Mutating a nanobody against a Brevundimonas DUF6894 domain-containing protein

Target sequence: MATYDFIVSGVDPEMALQSVASSDADAWREAVLFLSEILRERPVREGGAFLLEIIVRNEGREVCRVCASSG

Starting nanobody: DVQLVESGGGLVQAGGSLRVSCAASGRTDSRLDTGWFRQAPGKEREFVAAIIWSNGNTYYADSVKGRFTISRDSAKNTVYLQMNSLKPEDTAVYYCAAWSFRRGFVPITPEGADYWGQGTQVTVSS

Predicted complex (target, then binder):
Amino acid sequence: MATYDFIVSGVDPEMALQSVASSDADAWREAVLFLSEILRERPVREGGAFLLEIIVRNEGREVCRVCASSG
Amino acid sequence: DVQLVESGGGLVQAGGSLRVSCAASGRTDSRLDTGWFRQAPGKEREFVAAIIWSNGNTYYADSVKGRFTISRDSAKNTVYLQMNSLKPEDTAVYYCAAWSFRRGFVPITPEGADYWGQGTQVTVSS
Repeated sequence: MATYDFIVSGVDPEMALQSVASSDADAWREAVLFLSEILRERPVREGGAFLLEIIVRNEGREVCRVCASSG
Repeated sequence: DVQLVESGGGLVQAGGSLRVSCAASGRTDSRLDTGWFRQAPGKEREFVAAIIWSNGNTYYADSVKGRFTISRDSAKNTVYLQMNSLKPEDTAVYYCAAWSFRRGFVPITPEGADYWGQGTQVTVSS
């Protein structure tokens, strides 16, 4: 079990969060699931392409990035 | 709507202890995660500690680990922050915060919190 940082951009306001996961793969899966919840519960904004991104880190080491975009 | 009311702040000597409380009311039958932020004069509001409703997991800023303990009394809808071994740099207004997240994510920046209390002053004299 380790604490992972989740840096969320493409939302207003941008934010940082933490969660505990048992492995890098589990942290990746949690990021994917969180991204999907953001998409489900937030209206899509008109007026251009968007990019929603979550960067996953463990003690400064980048584990992965997950993103969704429209354009 | 949810209201958060902090209490228990005050003046304490360095090395001393203090417990602050956050009582939640309103639509509090939902599973709100709760935490504490603090703001010293001239500084940004910073994360202190959090407790996750669903599993009781706790999170702490590095600056308070081993000294502060967050706990919860679900029957009273109240979250406590026990602050031991207090230092002058712990002087700040302590804000209770709550949020509705899935999967137990904890906001460590203020922008992720949905509800805020009015704050309670903690002053640690040297």

The site is an exposed strand of the target, M15 to V20, and a neighboring helix carrying E30, F34 and E37. The nanobody's CDR3 runs along the strand, with V106 and I108 pairing backbones with target Q18 and A16. Its F105 packs between strand and helix, while Y59 in CDR2 meets target S19 and V20. Numbering is sequential along each chain, not an antibody scheme.

All structures and outcomes here are computed, and none has been checked by experiment. Each design mutates the baseline, meaning the best design so far. Mutated positions always belong to the nanobody.

Design 1. The mutation is W to E at position 99, where the CDR3 tryptophan has no lasting target contact. Predicted binding is reduced, and the complex has no reliable pose. The large ring may support the loop from within, which a charged glutamate would do poorly.

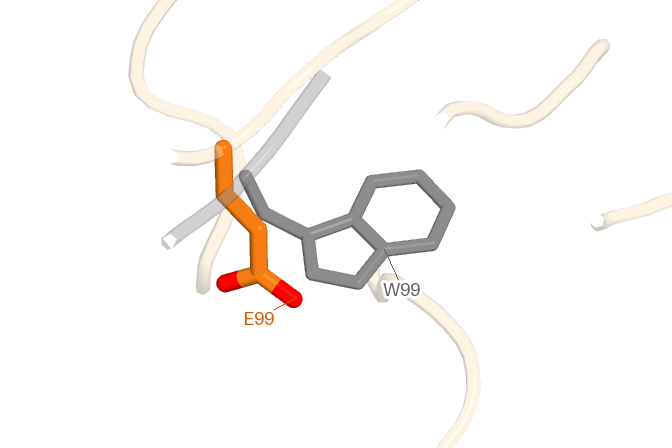
W to E at position 99, overlaid on the baseline pose with no target residue close enough to draw; close-ups show old side chains gray, new ones orange and target residues blue. Each close-up shows one of several predicted models, with close polar atoms joined by dashes; only those that persist from model to model count as bonds in the text.

Design 2. This combines D to N at position 33, I to T at 108 and G to L at 112. D33 in CDR1 has no steady contact, I108 packs against target A16, L17 and Q18, and G112 grazes M15. The design ranks worse. Its placement is uncertain, and the three effects cannot be separated.

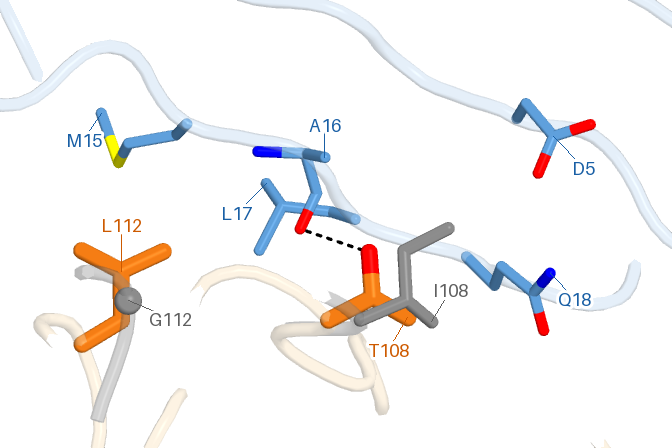
I to T at 108 and G to L at 112, with target D5 and M15 to Q18.

Design 3. P to N at position 107 replaces a proline that brushes target A16 and L17. This is predicted to diminish binding, and no dependable pose emerges. A polar amide may be a poor neighbor for these nonpolar residues.

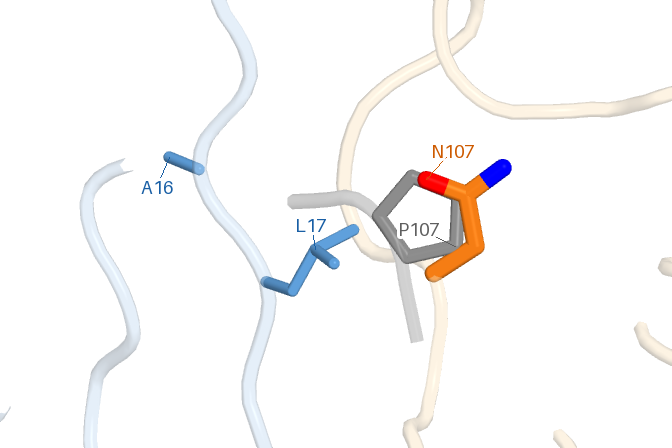
P to N at 107, beside target A16 and L17.

Design 4. The same proline, lightly touching target A16 and L17, is changed from P to G at position 107. The nanobody is predicted to bind worse, again without a clear pose. Glycine offers nothing to pack and probably loosens the loop.

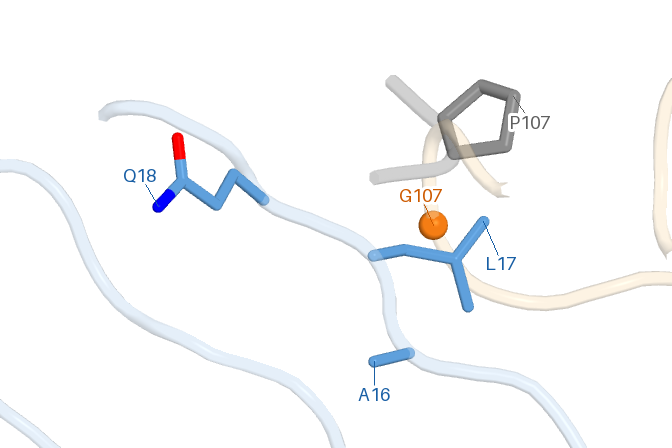
P to G at 107, overlaid on the baseline pose near target A16, L17 and Q18.

Design 5. P to L at position 107 comes with E to H at 111. The proline skims target A16 and L17, and the glutamate rests against P13. Predicted binding is improved, making this the baseline. L107 packs against target L17, and H111 keeps the P13 contact. Nanobody T109 also gains packing with M15, and R102 a backbone hydrogen bond to E37. Leucine plausibly supplies nonpolar contact that asparagine and glycine could not, though removing a negative charge near target D12 and E14 may also help.

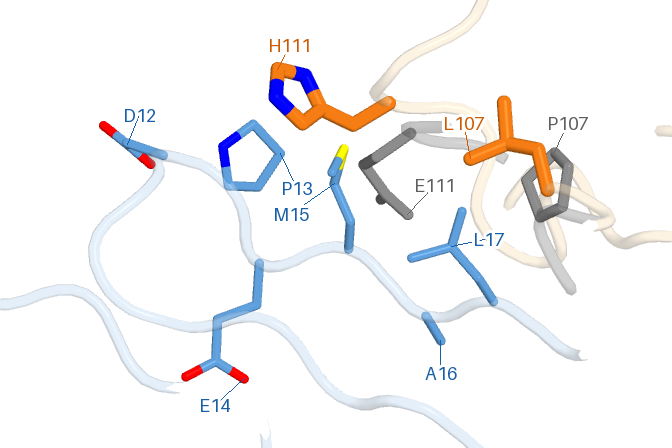
P to L at 107 and E to H at 111, with target D12 to L17.

Design 6. H to G at position 111 removes the ring lying against target P13. The mutation is predicted to boost binding and is carried forward. G111 only grazes target P13, E14 and M15, and nanobody T109 loses a backbone pairing with A16. The contacts don't explain the gain, though glycine might let the loop settle with less strain.

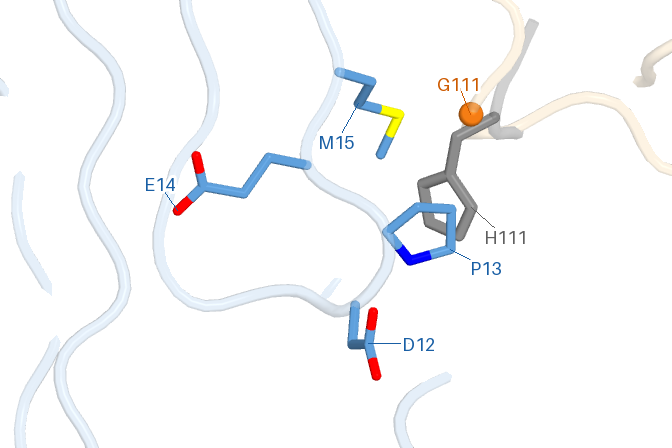
H to G at 111, beside target D12 to M15.

Design 7. The mutations are I to D at position 52, N to T at 55 and I to T at 108. Neither CDR2 residue has a steady contact, while I108 pairs with the target's A16 backbone and packs against A16, L17 and Q18. This ranks better and becomes the baseline. T108 keeps the pairing and the Q18 contact and adds a hydrogen bond to A16's backbone, so a small hydroxyl side chain seems suited to the strand edge. Nanobody Y59 gains packing with target T3 and S19 and recovers a hydrogen bond to V20's backbone. D52 and T55 stay off the target but could contribute indirectly.

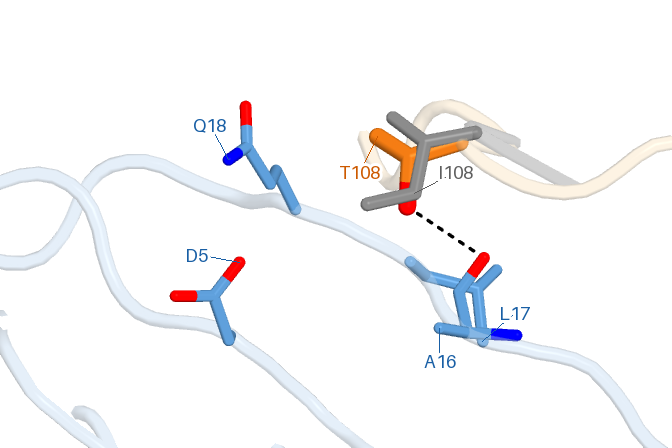
I to T at 108, with target D5, A16, L17 and Q18.

Design 8. R to T at position 31 is paired with R to K at 103. R31 has no lasting contact, and R103, initially salt-bridged to target E30, now only brushes it. Predicted binding is essentially unchanged, so the baseline stays. Neither new residue engages the target, which suggests there was little contact to lose.

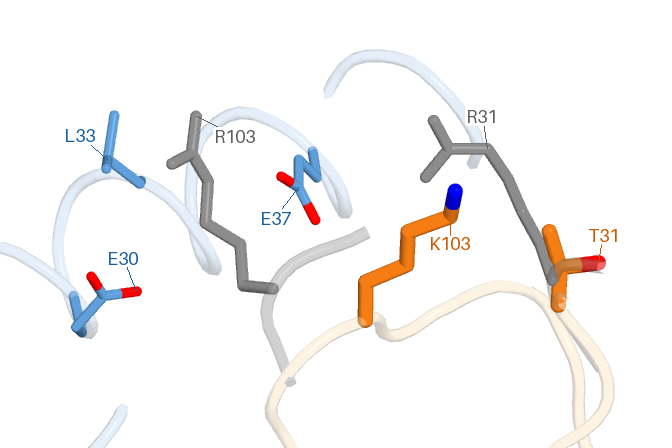
R to K at 103 and R to T at 31, with target E30, L33 and E37.

Design 9. Here L to F at position 107 joins G to L at 112. L107 packs against target M15 and L17, and G112's backbone hydrogen-bonds to R42. The design ranks far worse and cannot be placed with confidence. Either larger side chain could crowd the loop against the target.

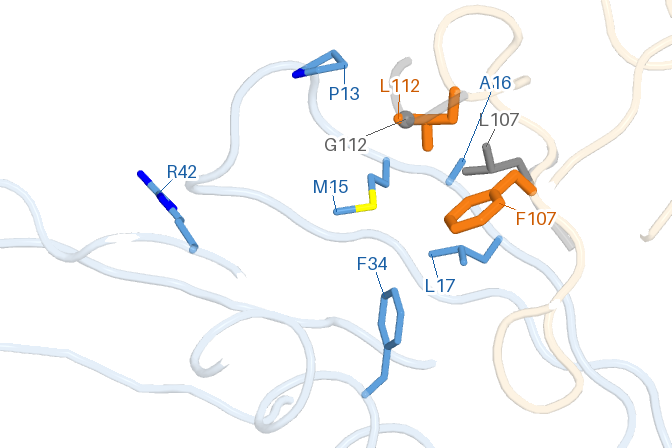
L to F at 107 and G to L at 112, with target residues including M15, L17 and R42.

Design 10. This makes F to W at position 105, T to D at 108 and G to R at 112. F105 nestles among target F6, L17, S19, E30 and F34, T108 bonds to A16 and packs against Q18, and G112 bonds to R42. Predicted binding is sharply reduced, with no trustworthy pose. Tryptophan may overfill the pocket, aspartate lacks threonine's hydroxyl donor, and arginine could repel target R42. Any of these might be responsible.

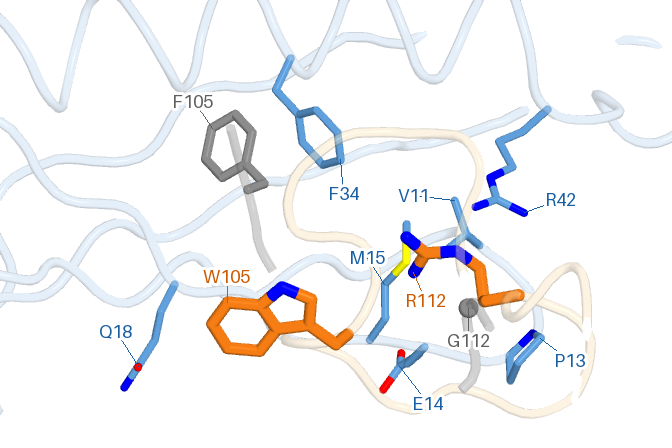
F to W at 105 and G to R at 112, overlaid on the baseline pose with target residues including M15, F34 and R42.

Design 11. D to V at position 29 and W to S at 53 change CDR1 and CDR2 residues with no steady target contact. The pair is predicted to boost binding and enters the baseline. Neither replacement engages the target, and packing is lost between nanobody R102 and target E37 and between L107 and target L17. The contacts leave this gain unexplained.

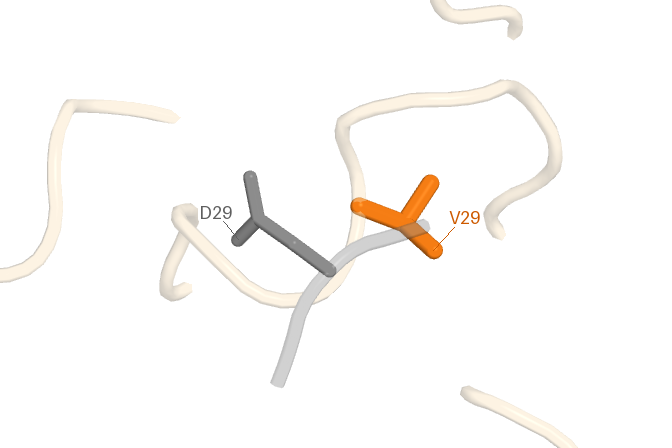
D to V at 29, with the old nanobody overlaid on the new pose and no target residue close enough to draw.

Design 12. R to Y at position 102 accompanies G to I at 112. R102 packs against target F34 and forms a salt bridge with E41, while G112 skims P13 and M15. This is predicted to bind much worse. Y102 keeps the F34 contact but has no charge for the salt bridge. I112 packs against P13 and M15, while nanobody L107 loses its hold on M15. Both the missing charge and the added bulk are plausible causes.

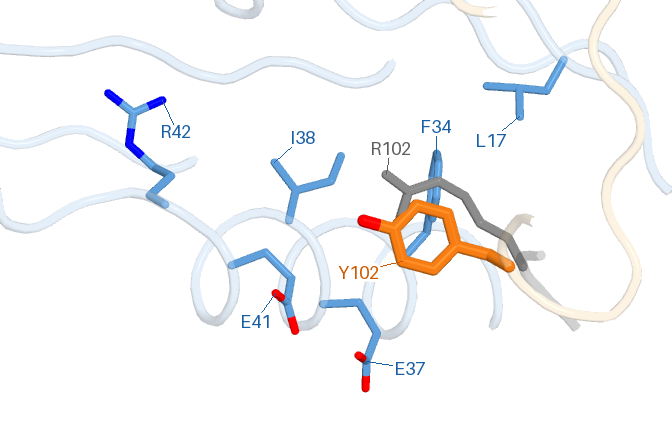
R to Y at 102, with target L17, F34, E37, I38, E41 and R42.

Design 13. The changes are N to S at position 57 and V to G at 106. N57 just reaches target V20, and V106 both pairs backbones with Q18 and packs against it. The result ranks far worse, with its pose unresolved. Valine favors a strand conformation, so glycine may undermine the pairing, although this mutation is not tested alone.

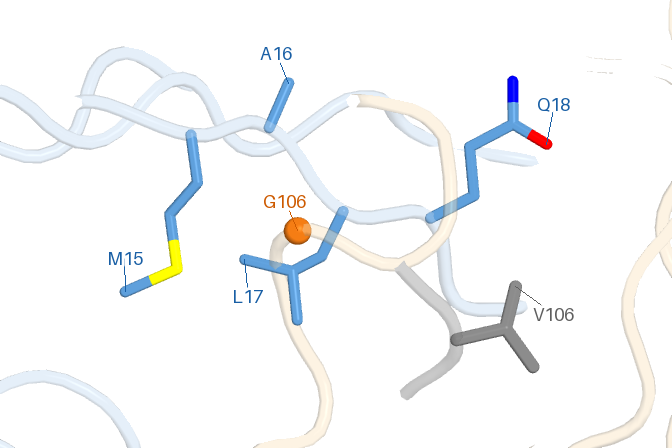
V to G at 106, overlaid on the baseline pose beside target M15 to Q18.

Design 14. W to M at position 99 is combined with G to L at 112. W99 has no steady contact, and G112 lightly touches target P13 and M15. Predicted binding is greatly reduced, and no convincing pose is found. As in design 1, the loop may need tryptophan's support, but bulk at 112 is an equally good suspect.

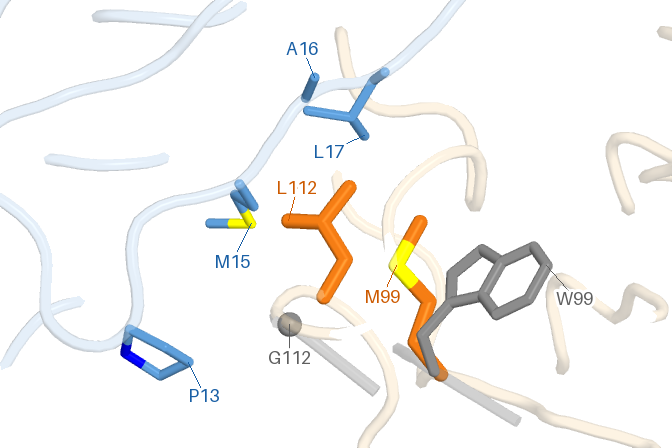
W to M at 99 and G to L at 112, overlaid on the baseline pose with target P13, M15, A16 and L17.

Design 15. R to K at position 103 is made alone, with the arginine now lacking any steady contact. It ranks better and is kept. K103 does not engage the target either, and nanobody F105 loses its packing against E30, so the contacts offer no clear reason. The neutral result in design 8 may reflect the partner mutation or the earlier baseline.

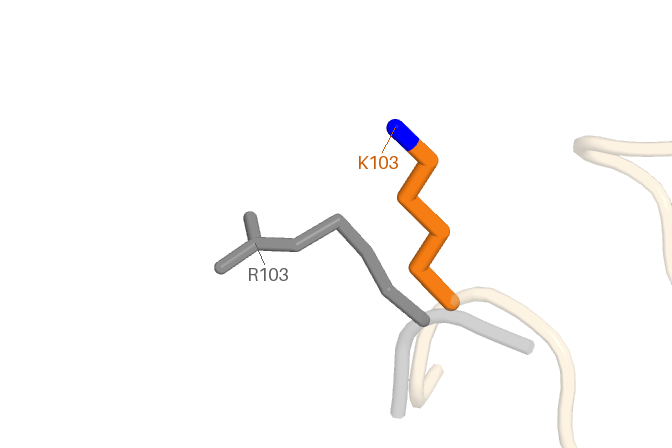
R to K at 103, with no target residue close enough to draw.

Design 16. T to S at position 28 and D to N at 33 alter CDR1 residues that have no lasting target contact. They are predicted to diminish binding substantially. Both stay off the target, yet CDR3 contacts shift. Nanobody F101 gains packing with target F34, and R102 packs against E37 and trades its E41 salt bridge for one with E30. D33, also replaced in design 2, may help position CDR3, but neither design isolates it.

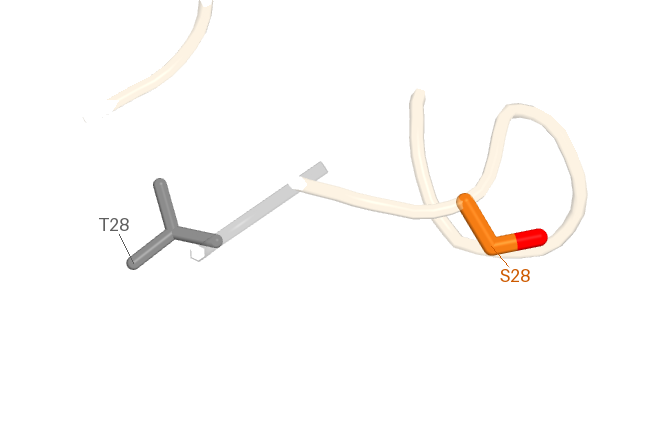
T to S at 28, with the old nanobody overlaid on the new pose and no target residue close enough to draw.

The best overall is design 15, which ranks far better than the start and has a confident predicted interface. It carries V29, D52, S53, T55, K103, L107, T108 and G111.

Final nanobody: DVQLVESGGGLVQAGGSLRVSCAASGRTVSRLDTGWFRQAPGKEREFVAAIDSSTGNTYYADSVKGRFTISRDSAKNTVYLQMNSLKPEDTAVYYCAAWSFRKGFVLTTPGGADYWGQGTQVTVSS

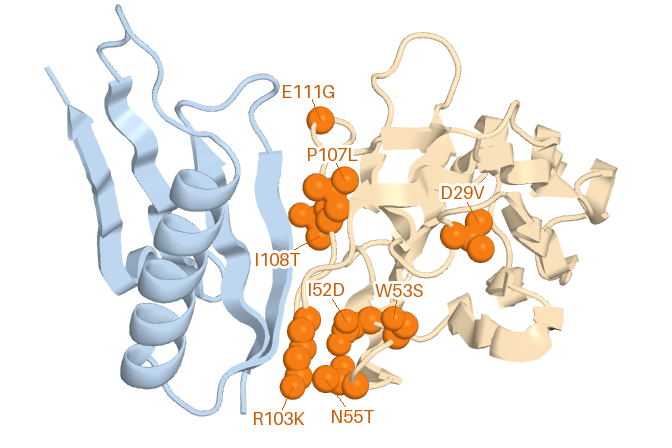
The final complex, with the target pale blue, the nanobody pale orange and side chains that differ from the start as orange spheres.

For this target, the predictions favor a CDR3 that pairs with the exposed strand and reaches across to the helix. Nanobody V106 and T108, both strand-friendly and beta-branched, pair with target Q18 and A16. T109 adds a hydrogen bond to A16's backbone, and G104 bonds to S19 through its own backbone. The favored nonpolar residues are phenylalanine at 105, among target F6, L17, S19 and F34, and a medium aliphatic side chain at 107, against M15. A long positive side chain at 102 lies against target F34 and bridges to E37 and E41. In CDR2, Y59 covers target T3 and Q18 to V20 and hydrogen-bonds to V20's backbone.

The predictions also favor glycine at 111, lysine over arginine at 103, and keeping W99 despite its lack of target contact. They disfavor asparagine or glycine at 107. Every design that enlarges G112 ranks worse, though always alongside other mutations. With the same caveat, they argue against larger rings at 105 or 107, glycine at 106, aspartate at 108, and losing the charge at 102 or 33.